The target is Holliday junction resolvase from Pseudomonadota.

Target sequence: MNNEIKWTHPELVEIGYNYVLKQLKFPIAAKELKCIGSREQPDVIAFRSNCSLMIECKTSMADFRADFKKPERQGLLSSIGNYRLYLAPKGLIKLSLIPERWGLLEVNDKGKVEVVKFMRGNIYIGNHAPEVHQEDDDYFHLSDLEKERAFLYSMMIR

Starting minibinder sequence: GGRTRYNAVFVKGPEEAKEEVRRMLRLNRRRLRDIERVRFSVLVEDPSGEVKMLIVVARRDESGELRIVSQRRVDENGRIIQ

Predicted structure:
């Protein structure tokens, strides 16, 4: 018996890409962007003038657990994204497994994005004013601006 | 200065989670020198194979060292419980 909602990884990336542009209204975004000098390849990365957002798309629990092995997730290396979201088919990832300050988007059987866990309101605060996001349920991360500069460059020459 | 939050993946029980957090605090001392509190989201696998989340918090003590001060579970709704 298989009651799972299934989406391929490329489908999730496309859905997440459209979500950040059309729903969150970020002016620029890239899918699966490779960047010289960075080991990170976010499924979606998006920028405003003062902040960034990344999405990691997961199609299996094994894939999700492997994400936690990355040194950027373990605090060994700095990471990109002032705001960080997992995106998965509905029912794949239990809400209790989402790390602090990370959000969760689910894609239902009709391809619609449902916000399971994330901040409300406008997303615009970045590294310049981290003290604004000091509440425990805040979704803000200090990001690695040098890495983000490299990703922006890669977007410009792609 | 704000606070830094870290995530980690552990495949062992809660005691191994604390040891890994202590290791990460030692390895990142320079990056954490201006941080007063660190929170870790830790995945642990129990004997049944079920994966659960723990929140481990470290704070600076009077000697200036970051020490673990709590370890709490996360319920099915993503809320921290005692």
């Amino acid at each position: 018996m298989n009651n799972e909602i299934k989406w391929t990884h490329p489908e999730l990336v496309e859905i997440g890409y459209n979500y950040v542009l059309k729903q969150l209204k970020f002016p620029i975004a890239a899918k699966e962007l490779k960047c010289i000098g960075s080991r990170e390849q976010p499924d979606v990365i998006a920028f405003r003038s003062n902040c960034s957002l990344m999405i990691e798309c997961k199609t299996s629990m094994a894939d999700f657990r492997a994400d936690f092995k990355k040194p950027e997730r373990q605090g060994l290396l700095s990471s990109i994204g002032n705001y960080r979201l997992y995106l998965a088919p509905k029912g794949l990832i239990k809400l209790s497994l989402i790390p602090e300050r990370w959000g969760l988007l689910e894609v239902n059987d009709k391809g619609k994005v449902e916000v399971v866990k994330f901040m409300r309101g406008n997303i615009y605060i970045g590294n310049h004013a981290p003290e604004v996001h000091q509440e425990d349920d805040d979704y803000f991360h200090l990001s690695d601006l040098e890495k983000e500069r490299a990703f922006l460059y890669s977007m410009m020459i792609r | 200065g704000g606070r830094t939050r870290y995530n980690a993946v552990f495949v062992k029980g809660p005691e191994e989670a604390k040891e890994e957090v202590r290791r990460m605090l030692r390895l990142n001392r320079r990056r954490l020198r201006d941080i007063e509190r660190v929170r870790f989201s830790v995945l642990v696998e129990d004997p049944s194979g079920e994966v659960k989340m723990l929140i481990v918090v470290a704070r600076r003590d009077e000697s200036g060292e970051l020490r673990i001060v709590s370890q709490r579970r996360v319920d099915e709704n993503g809320r921290i419980i005692q």

Every structure described here, and every gain, loss or tie, is computed rather than measured.

## Mutant 1

When isoleucine in place of Leu43 (strand 2) and glutamine in place of Glu76 (a loop) enter the starting binder, predicted binding declines. Neither version docks reliably, so contacts offer no explanation.

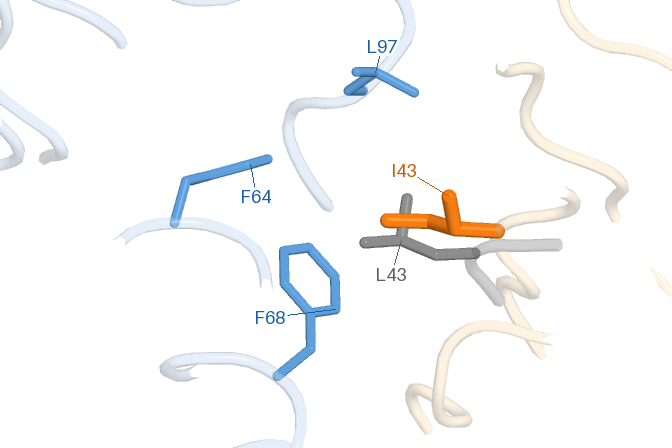
Isoleucine in place of binder Leu43, with target Phe64, Phe68 and Leu97; the old side chain is gray, the new one orange and target residues blue. Throughout, dashed lines are the polar contacts of just the one model drawn; only those that persist from model to model count as bonds in the text.

## Mutant 2

Our model suggests that arginine in place of Met53, on binder strand 3, hinders recognition of the target. A hydrophobic side chain becomes charged, but its placement is uncertain before and after.

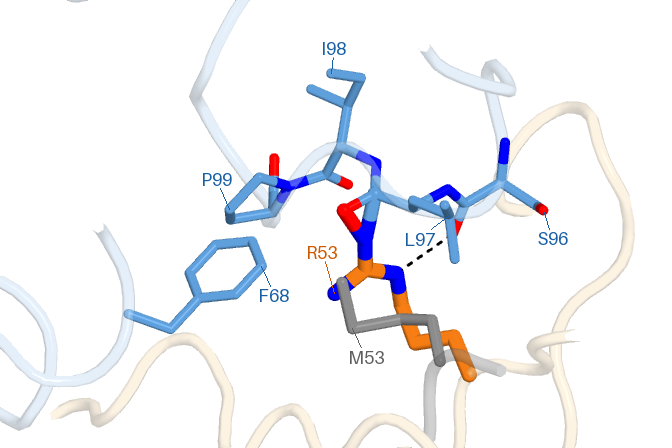
Arginine in place of binder Met53, with target Phe68 and Ser96 through Pro99.

## Mutant 3

Leucine in place of Asn28, on binder helix 1, is predicted to be worse. The change removes a hydrogen-bonding amide, though without a settled binding mode no lost partner can be named.

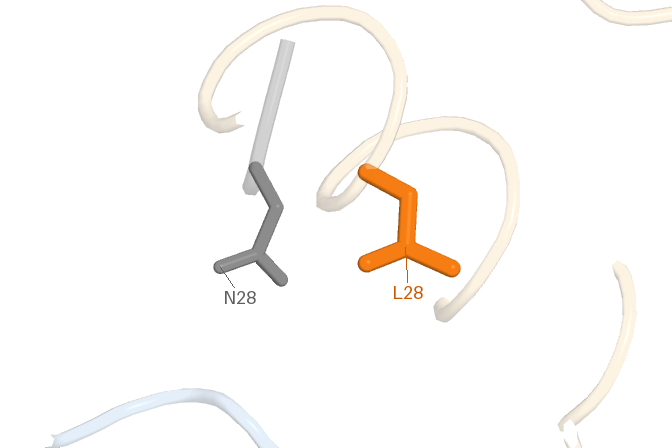
Leucine in place of binder Asn28, with the old binder overlaid on the new pose and no target residue close enough to draw.

## Mutant 4

With histidine in place of Met53, phenylalanine in place of Val74 (strand 4) and leucine in place of Glu76, the binder's affinity is expected to decrease. The added rings and hydrophobic surface leave docking unresolved.

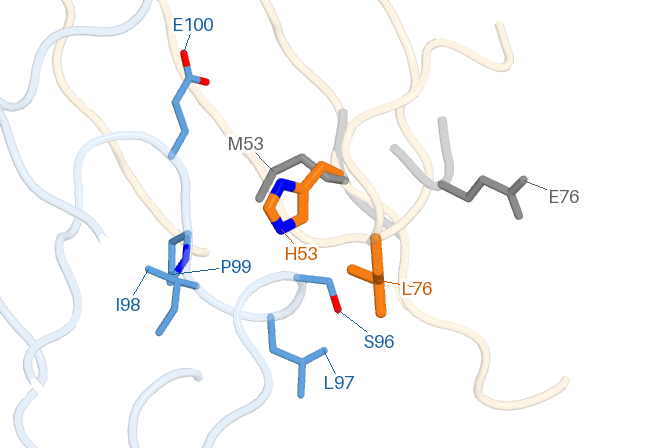
Histidine in place of binder Met53 and leucine in place of Glu76, with the old binder overlaid on the new pose beside target Ser96 through Glu100.

## Mutant 5

When the binder takes phenylalanine in place of Leu27 (helix 1), isoleucine in place of Leu43 and tyrosine in place of Met53, computed binding weakens. No dependable structure shows why.

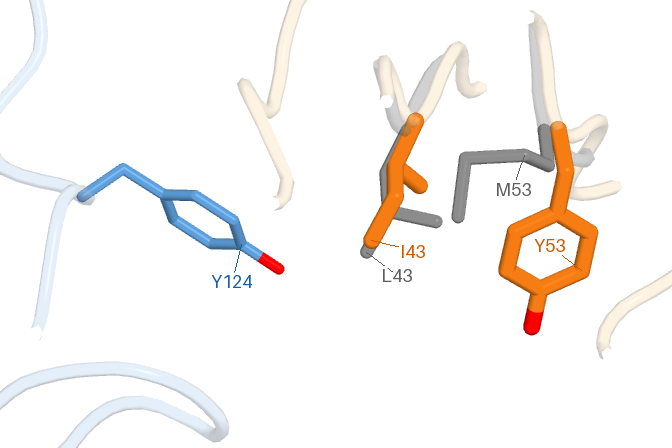
Tyrosine in place of binder Met53 and isoleucine in place of Leu43, with the old binder overlaid on the new pose beside target Tyr124.

## Mutant 6

Modelling suggests that lysine in place of Arg5 (strand 1) and arginine in place of Glu76 hinder recognition. The binder becomes more positive, yet its orientation stays uncertain. The starting design remains the parent sequence.

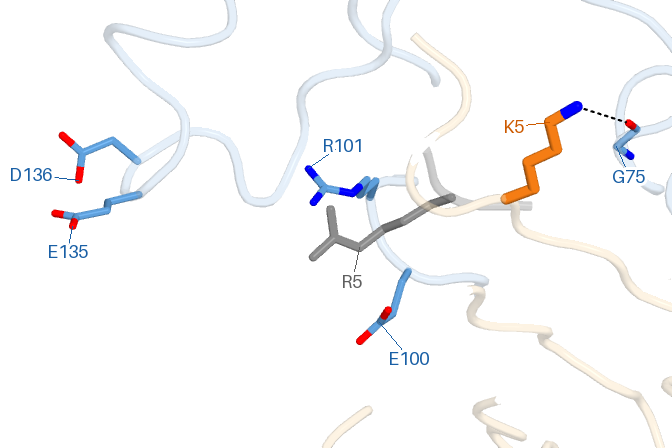
Lysine in place of binder Arg5, with target Gly75, Glu100, Arg101, Glu135 and Asp136.

## Mutant 7

For arginine in place of each of Lys12, Lys52 and Asn77, the computed call is better. The binder now takes a defined position. Its Arg52, on strand 3, grazes target Leu97. In its loops, Arg77 brushes target Leu95 and Arg12 has no lasting partner. Such faint contacts hardly explain the gain, and no single change can be credited. All three pass into the parent sequence.

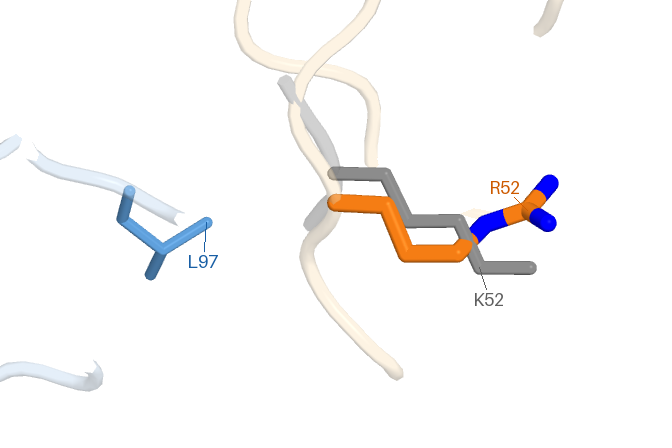
Arginine in place of binder Lys52, with target Leu97.

## Mutant 8

With glutamine in place of Phe10, on binder strand 1, binding is expected to increase greatly. The old ring only skims target Arg65, while glutamine lightly meets target Arg65, Phe68 and Lys69. Elsewhere, binder Asn7 settles against target Gln74, and binder Glu45 against target Arg65. A flexible polar side chain may suit this charged edge better than a bulky ring, letting its neighbors seat. The change is kept.

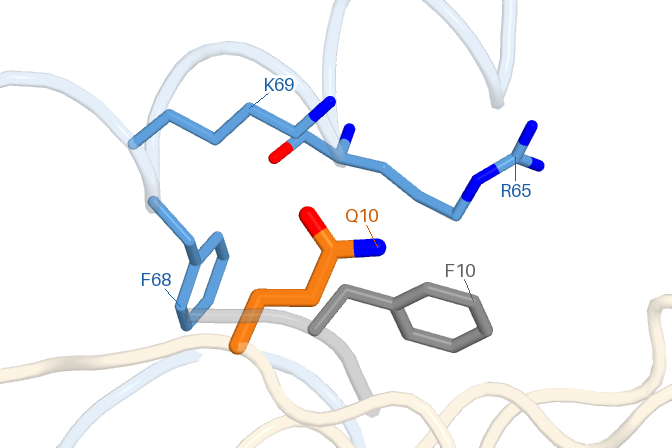
Glutamine in place of binder Phe10, with target Arg65, Phe68 and Lys69.

## Mutant 9

When phenylalanine in place of Leu27 and glutamine in place of Arg37 (strand 2) enter the parent sequence, predicted binding falls sharply. Binder Leu27 rests against target Leu76, a contact phenylalanine loses, while position 37 has no steady partner in either form. Binder Val9 also leaves target Gln74, and binder Leu43 leaves target Phe64. The ring may fit poorly where leucine nests, although the lost charge could matter too.

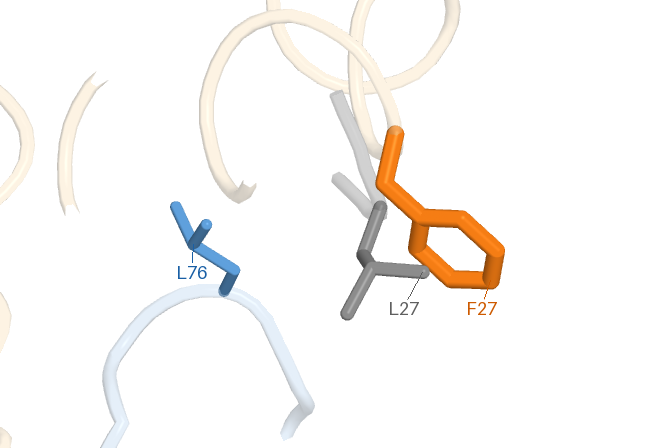
Phenylalanine in place of binder Leu27, with target Leu76.

## Mutant 10

Our model suggests that arginine in place of Ile35, in a binder loop, severely hinders recognition. Isoleucine makes no lasting target contact, and arginine only grazes target Gly75, but the binder shifts. Its Ser41 meets target Phe68, while its Glu50 forms a salt bridge and its Val51 a backbone hydrogen bond with target Lys94. Binder Tyr6 loses its hold on target Glu100 and Arg101, which the new contacts apparently cannot offset.

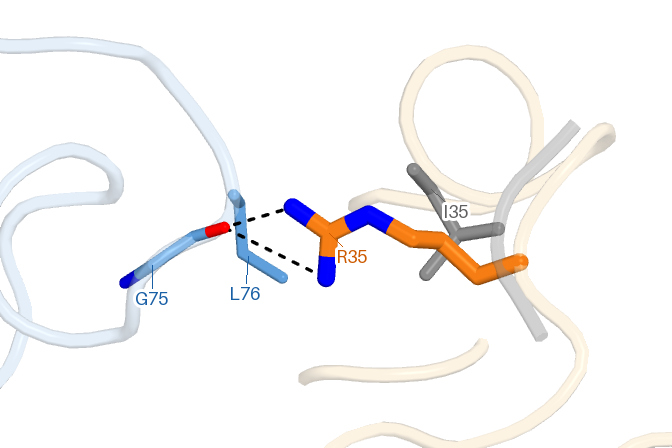
Arginine in place of binder Ile35, with the old binder overlaid on the new pose beside target Gly75 and Leu76.

## Mutant 11

Lysine in place of Arg3, arginine in place of Tyr6 and tryptophan in place of Arg31 are together predicted to be far worse. In the parent sequence, loop residue Arg3 has no steady partner, but Tyr6 on strand 1 lies against target Glu100 and Arg101, hydrogen bonding to the latter. Binder Arg31, on helix 1, leans on target Leu76 and Leu77. Reliable docking disappears, plausibly because strand and helix are disturbed together.

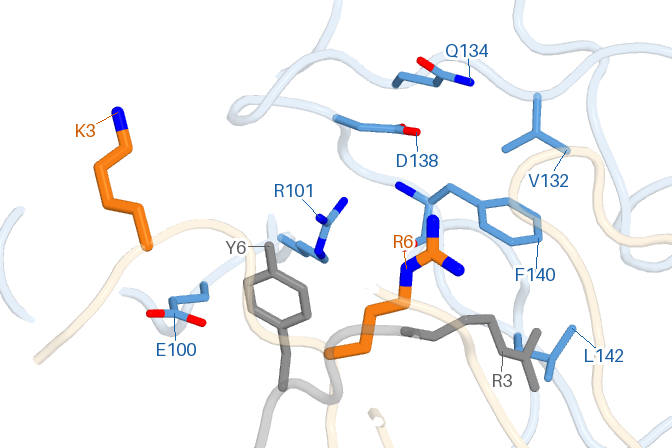
Arginine in place of binder Tyr6 and lysine in place of Arg3, with target residues including Glu100, Arg101 and Gln134.

## Mutant 12

With tryptophan in place of Ala8, threonine in place of Met24 and serine in place of Met53, binding is expected to drop steeply. Binder Ala8, on strand 1, sits against target Phe68 and shares a backbone hydrogen bond with target Arg73. Binder Met24, on helix 1, covers target Gln74 and Leu76, and binder Met53 covers target Phe68 and Leu97. The mutant has no trustworthy placement. Tryptophan may crowd the backbone pairing, while the shorter polar residues may give up hydrophobic contact.

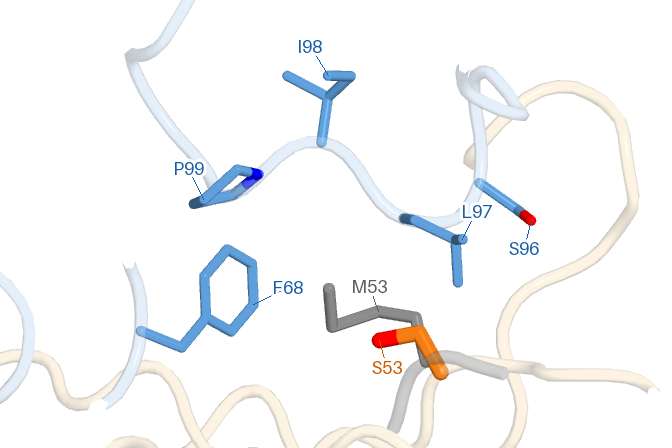
Serine in place of binder Met53, with target Phe68 and Ser96 through Pro99.

## Mutant 13

When lysine in place of Asn7 is introduced on strand 1 of the parent sequence, modelled binding declines greatly. Asparagine lies against target Gln74, whereas the mutant no longer docks convincingly. Repulsion from nearby target Lys69 and Arg73 is one possible cause.

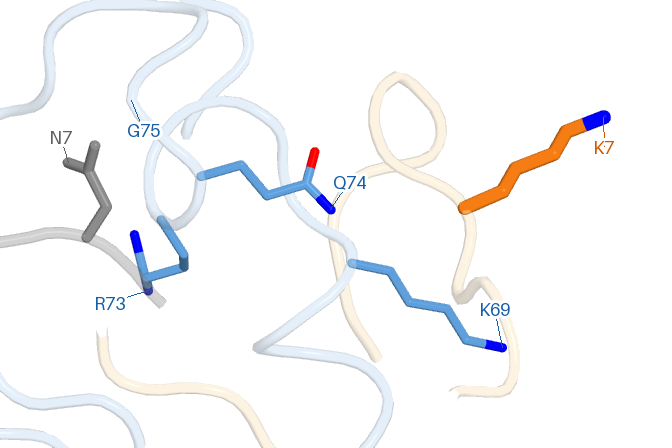
Lysine in place of binder Asn7, overlaid on the earlier pose, with target Lys69, Arg73, Gln74 and Gly75.

## Mutant 14

Modelling suggests that lysine in place of Arg3, arginine in place of Ala8 and glutamate in place of Leu43 strongly hinder recognition. Binder Arg3 has no steady contact to lose, but Leu43 nestles among target Phe64, Arg65, Phe68 and Leu97, and binder Ala8 shares that Phe68. The binding mode becomes uncertain, probably because burying charges against this largely hydrophobic patch is costly.

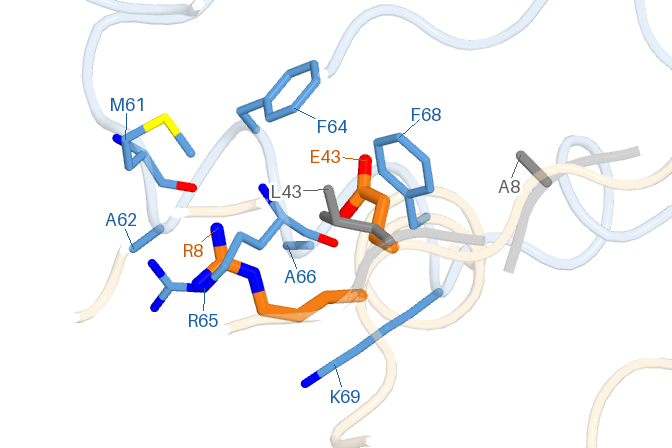
Glutamate in place of binder Leu43 and arginine in place of Ala8, overlaid on the earlier pose, with target residues including Phe64, Arg65 and Phe68.

## Mutant 15

For tyrosine in place of Arg3 and arginine in place of Glu76, the computed call is far worse. Beforehand, binder Arg3 has no stable partner and Glu76 only brushes target Leu95 and Ser96. Afterward, the binder cannot be placed with confidence. These slight contacts do not explain so large a loss.

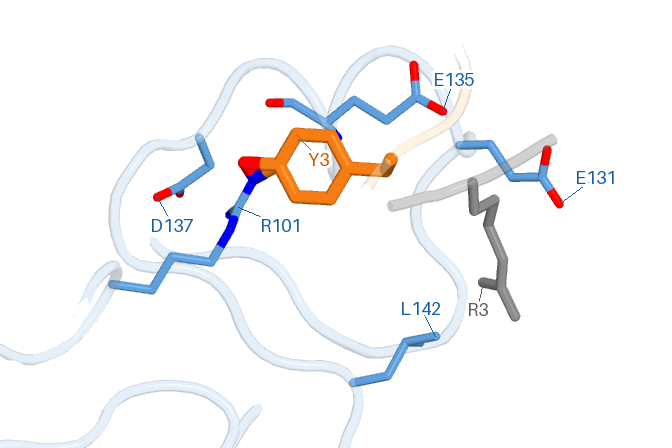
Tyrosine in place of binder Arg3, with target Arg101, Glu131, Glu135, Asp137 and Leu142.

## Mutant 16

With leucine in place of Asn7 and aspartate in place of Glu15 (helix 1), binding is expected to increase over the parent sequence. Leucine keeps the contact with target Gln74 and extends it to Gly75, while binder position 15 stays without a steady partner. Binder Tyr6 trades target Glu100 for packing and a hydrogen bond with target Asp136, and binder Asn28 reaches target Gly75. Leucine may cover this loop more fully without adding charge, though it is not tested alone. Both changes are kept.

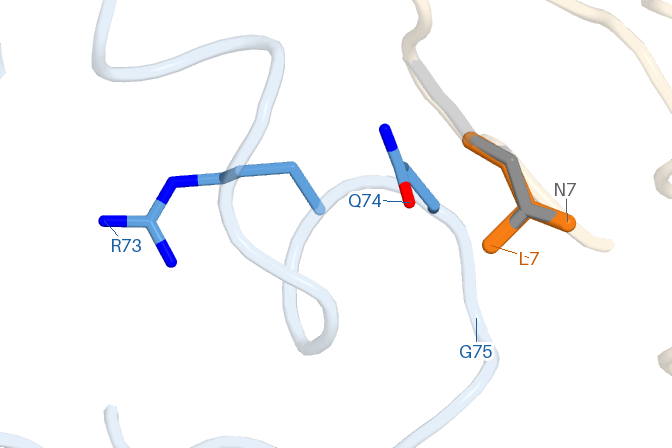
Leucine in place of binder Asn7, with target Arg73, Gln74 and Gly75.

## Mutant 17

When tyrosine in place of Val51 is introduced on binder strand 3, predicted binding holds about steady. Valine contacts target Leu97. Tyrosine does too, and also reaches target Met61 and Arg65, hydrogen bonding to the latter. Binder Gln10 gains packing against that arginine as binder Glu45 loses it, so gains and losses may cancel. The change is not kept.

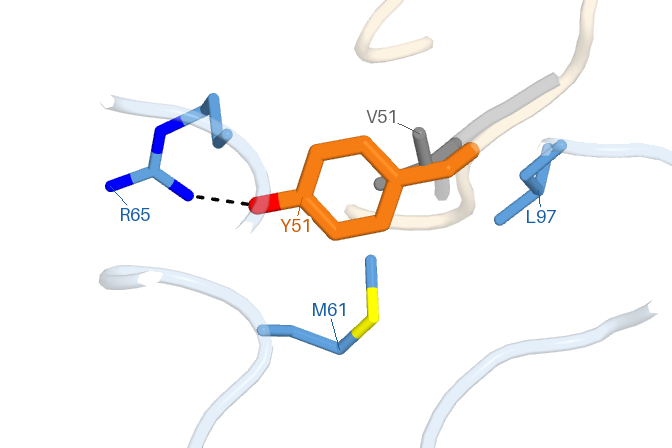
Tyrosine in place of binder Val51, with target Met61, Arg65 and Leu97.

## Mutant 18

Our model suggests that alanine in place of Val9, tyrosine in place of Leu43 and alanine in place of Glu76 hinder recognition. On binder strand 1, Val9 presses against target Gln74, whereas alanine merely skims target Phe68. Tyrosine retains leucine's partners and adds target Met61, and binder position 76 loses a faint touch on target Lys94. Other binder residues gain packing with target Lys69, Arg73 and Ile98, but binder Met24 releases target Leu76. A looser grip on the target's Gln74 to Leu76 loop may outweigh the additions.

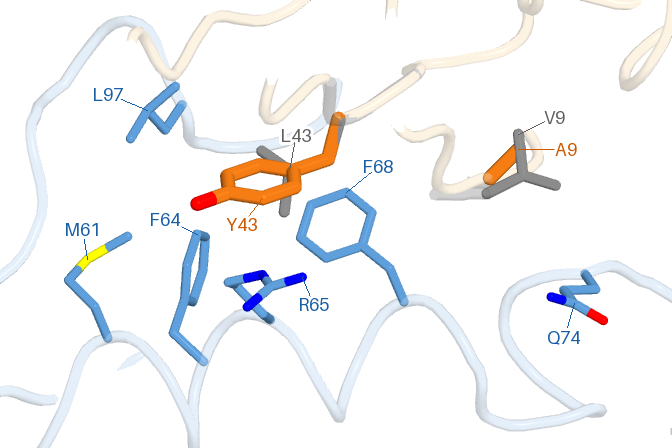
Tyrosine in place of binder Leu43 and alanine in place of Val9, with target residues including Met61, Phe68, Gln74 and Leu97.

## The resulting design

The best design is mutant 16, predicted to bind far better than the start. It carries Leu7, Gln10, Arg12, Asp15, Arg52 and Arg77.

Final sequence: GGRTRYLAVQVRGPDEAKEEVRRMLRLNRRRLRDIERVRFSVLVEDPSGEVRMLIVVARRDESGELRIVSQRRVDERGRIIQ

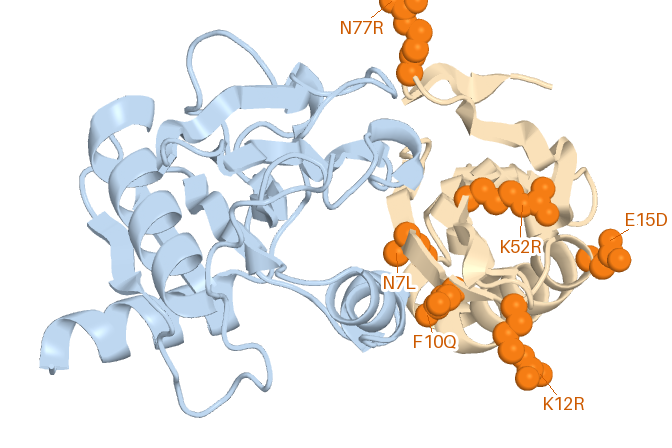
The whole final complex, with the target pale blue, the binder pale orange and side chains that differ from the start as orange spheres.

The predictions favor a hydrophobic center, with binder Leu43, Val51 and Met53 covering the patch formed by target Phe64, Phe68 and Leu97. Beside it, a small binder Ala8 hydrogen bonds through its backbone to target Arg73. Binder position 10 does better with glutamine than phenylalanine, and position 51 accepts tyrosine without benefit.

Against the target's Gln74 to Leu76 loop, they favor nonpolar binder Leu7, Val9, Met24 and Leu27, with Asn28 and Arg31 hydrogen bonding to the target backbone. Around the rim, polar groups pair up: binder Tyr6 and Arg37 with target Asp136, binder Arg39 with target Glu100 and Asp136, and binder Glu45 with target Arg65.

The clearest things to avoid are lysine at binder position 7 and arginine at 35. Combined changes also argue, less directly, against bulk or charge at 8 and 43, a ring at 27, shrinking 9, 24 or 53, and replacing Tyr6, Arg31 or Glu76. Overall, the predictions favor additions that leave the hydrophobic center and the grip on the target loop intact.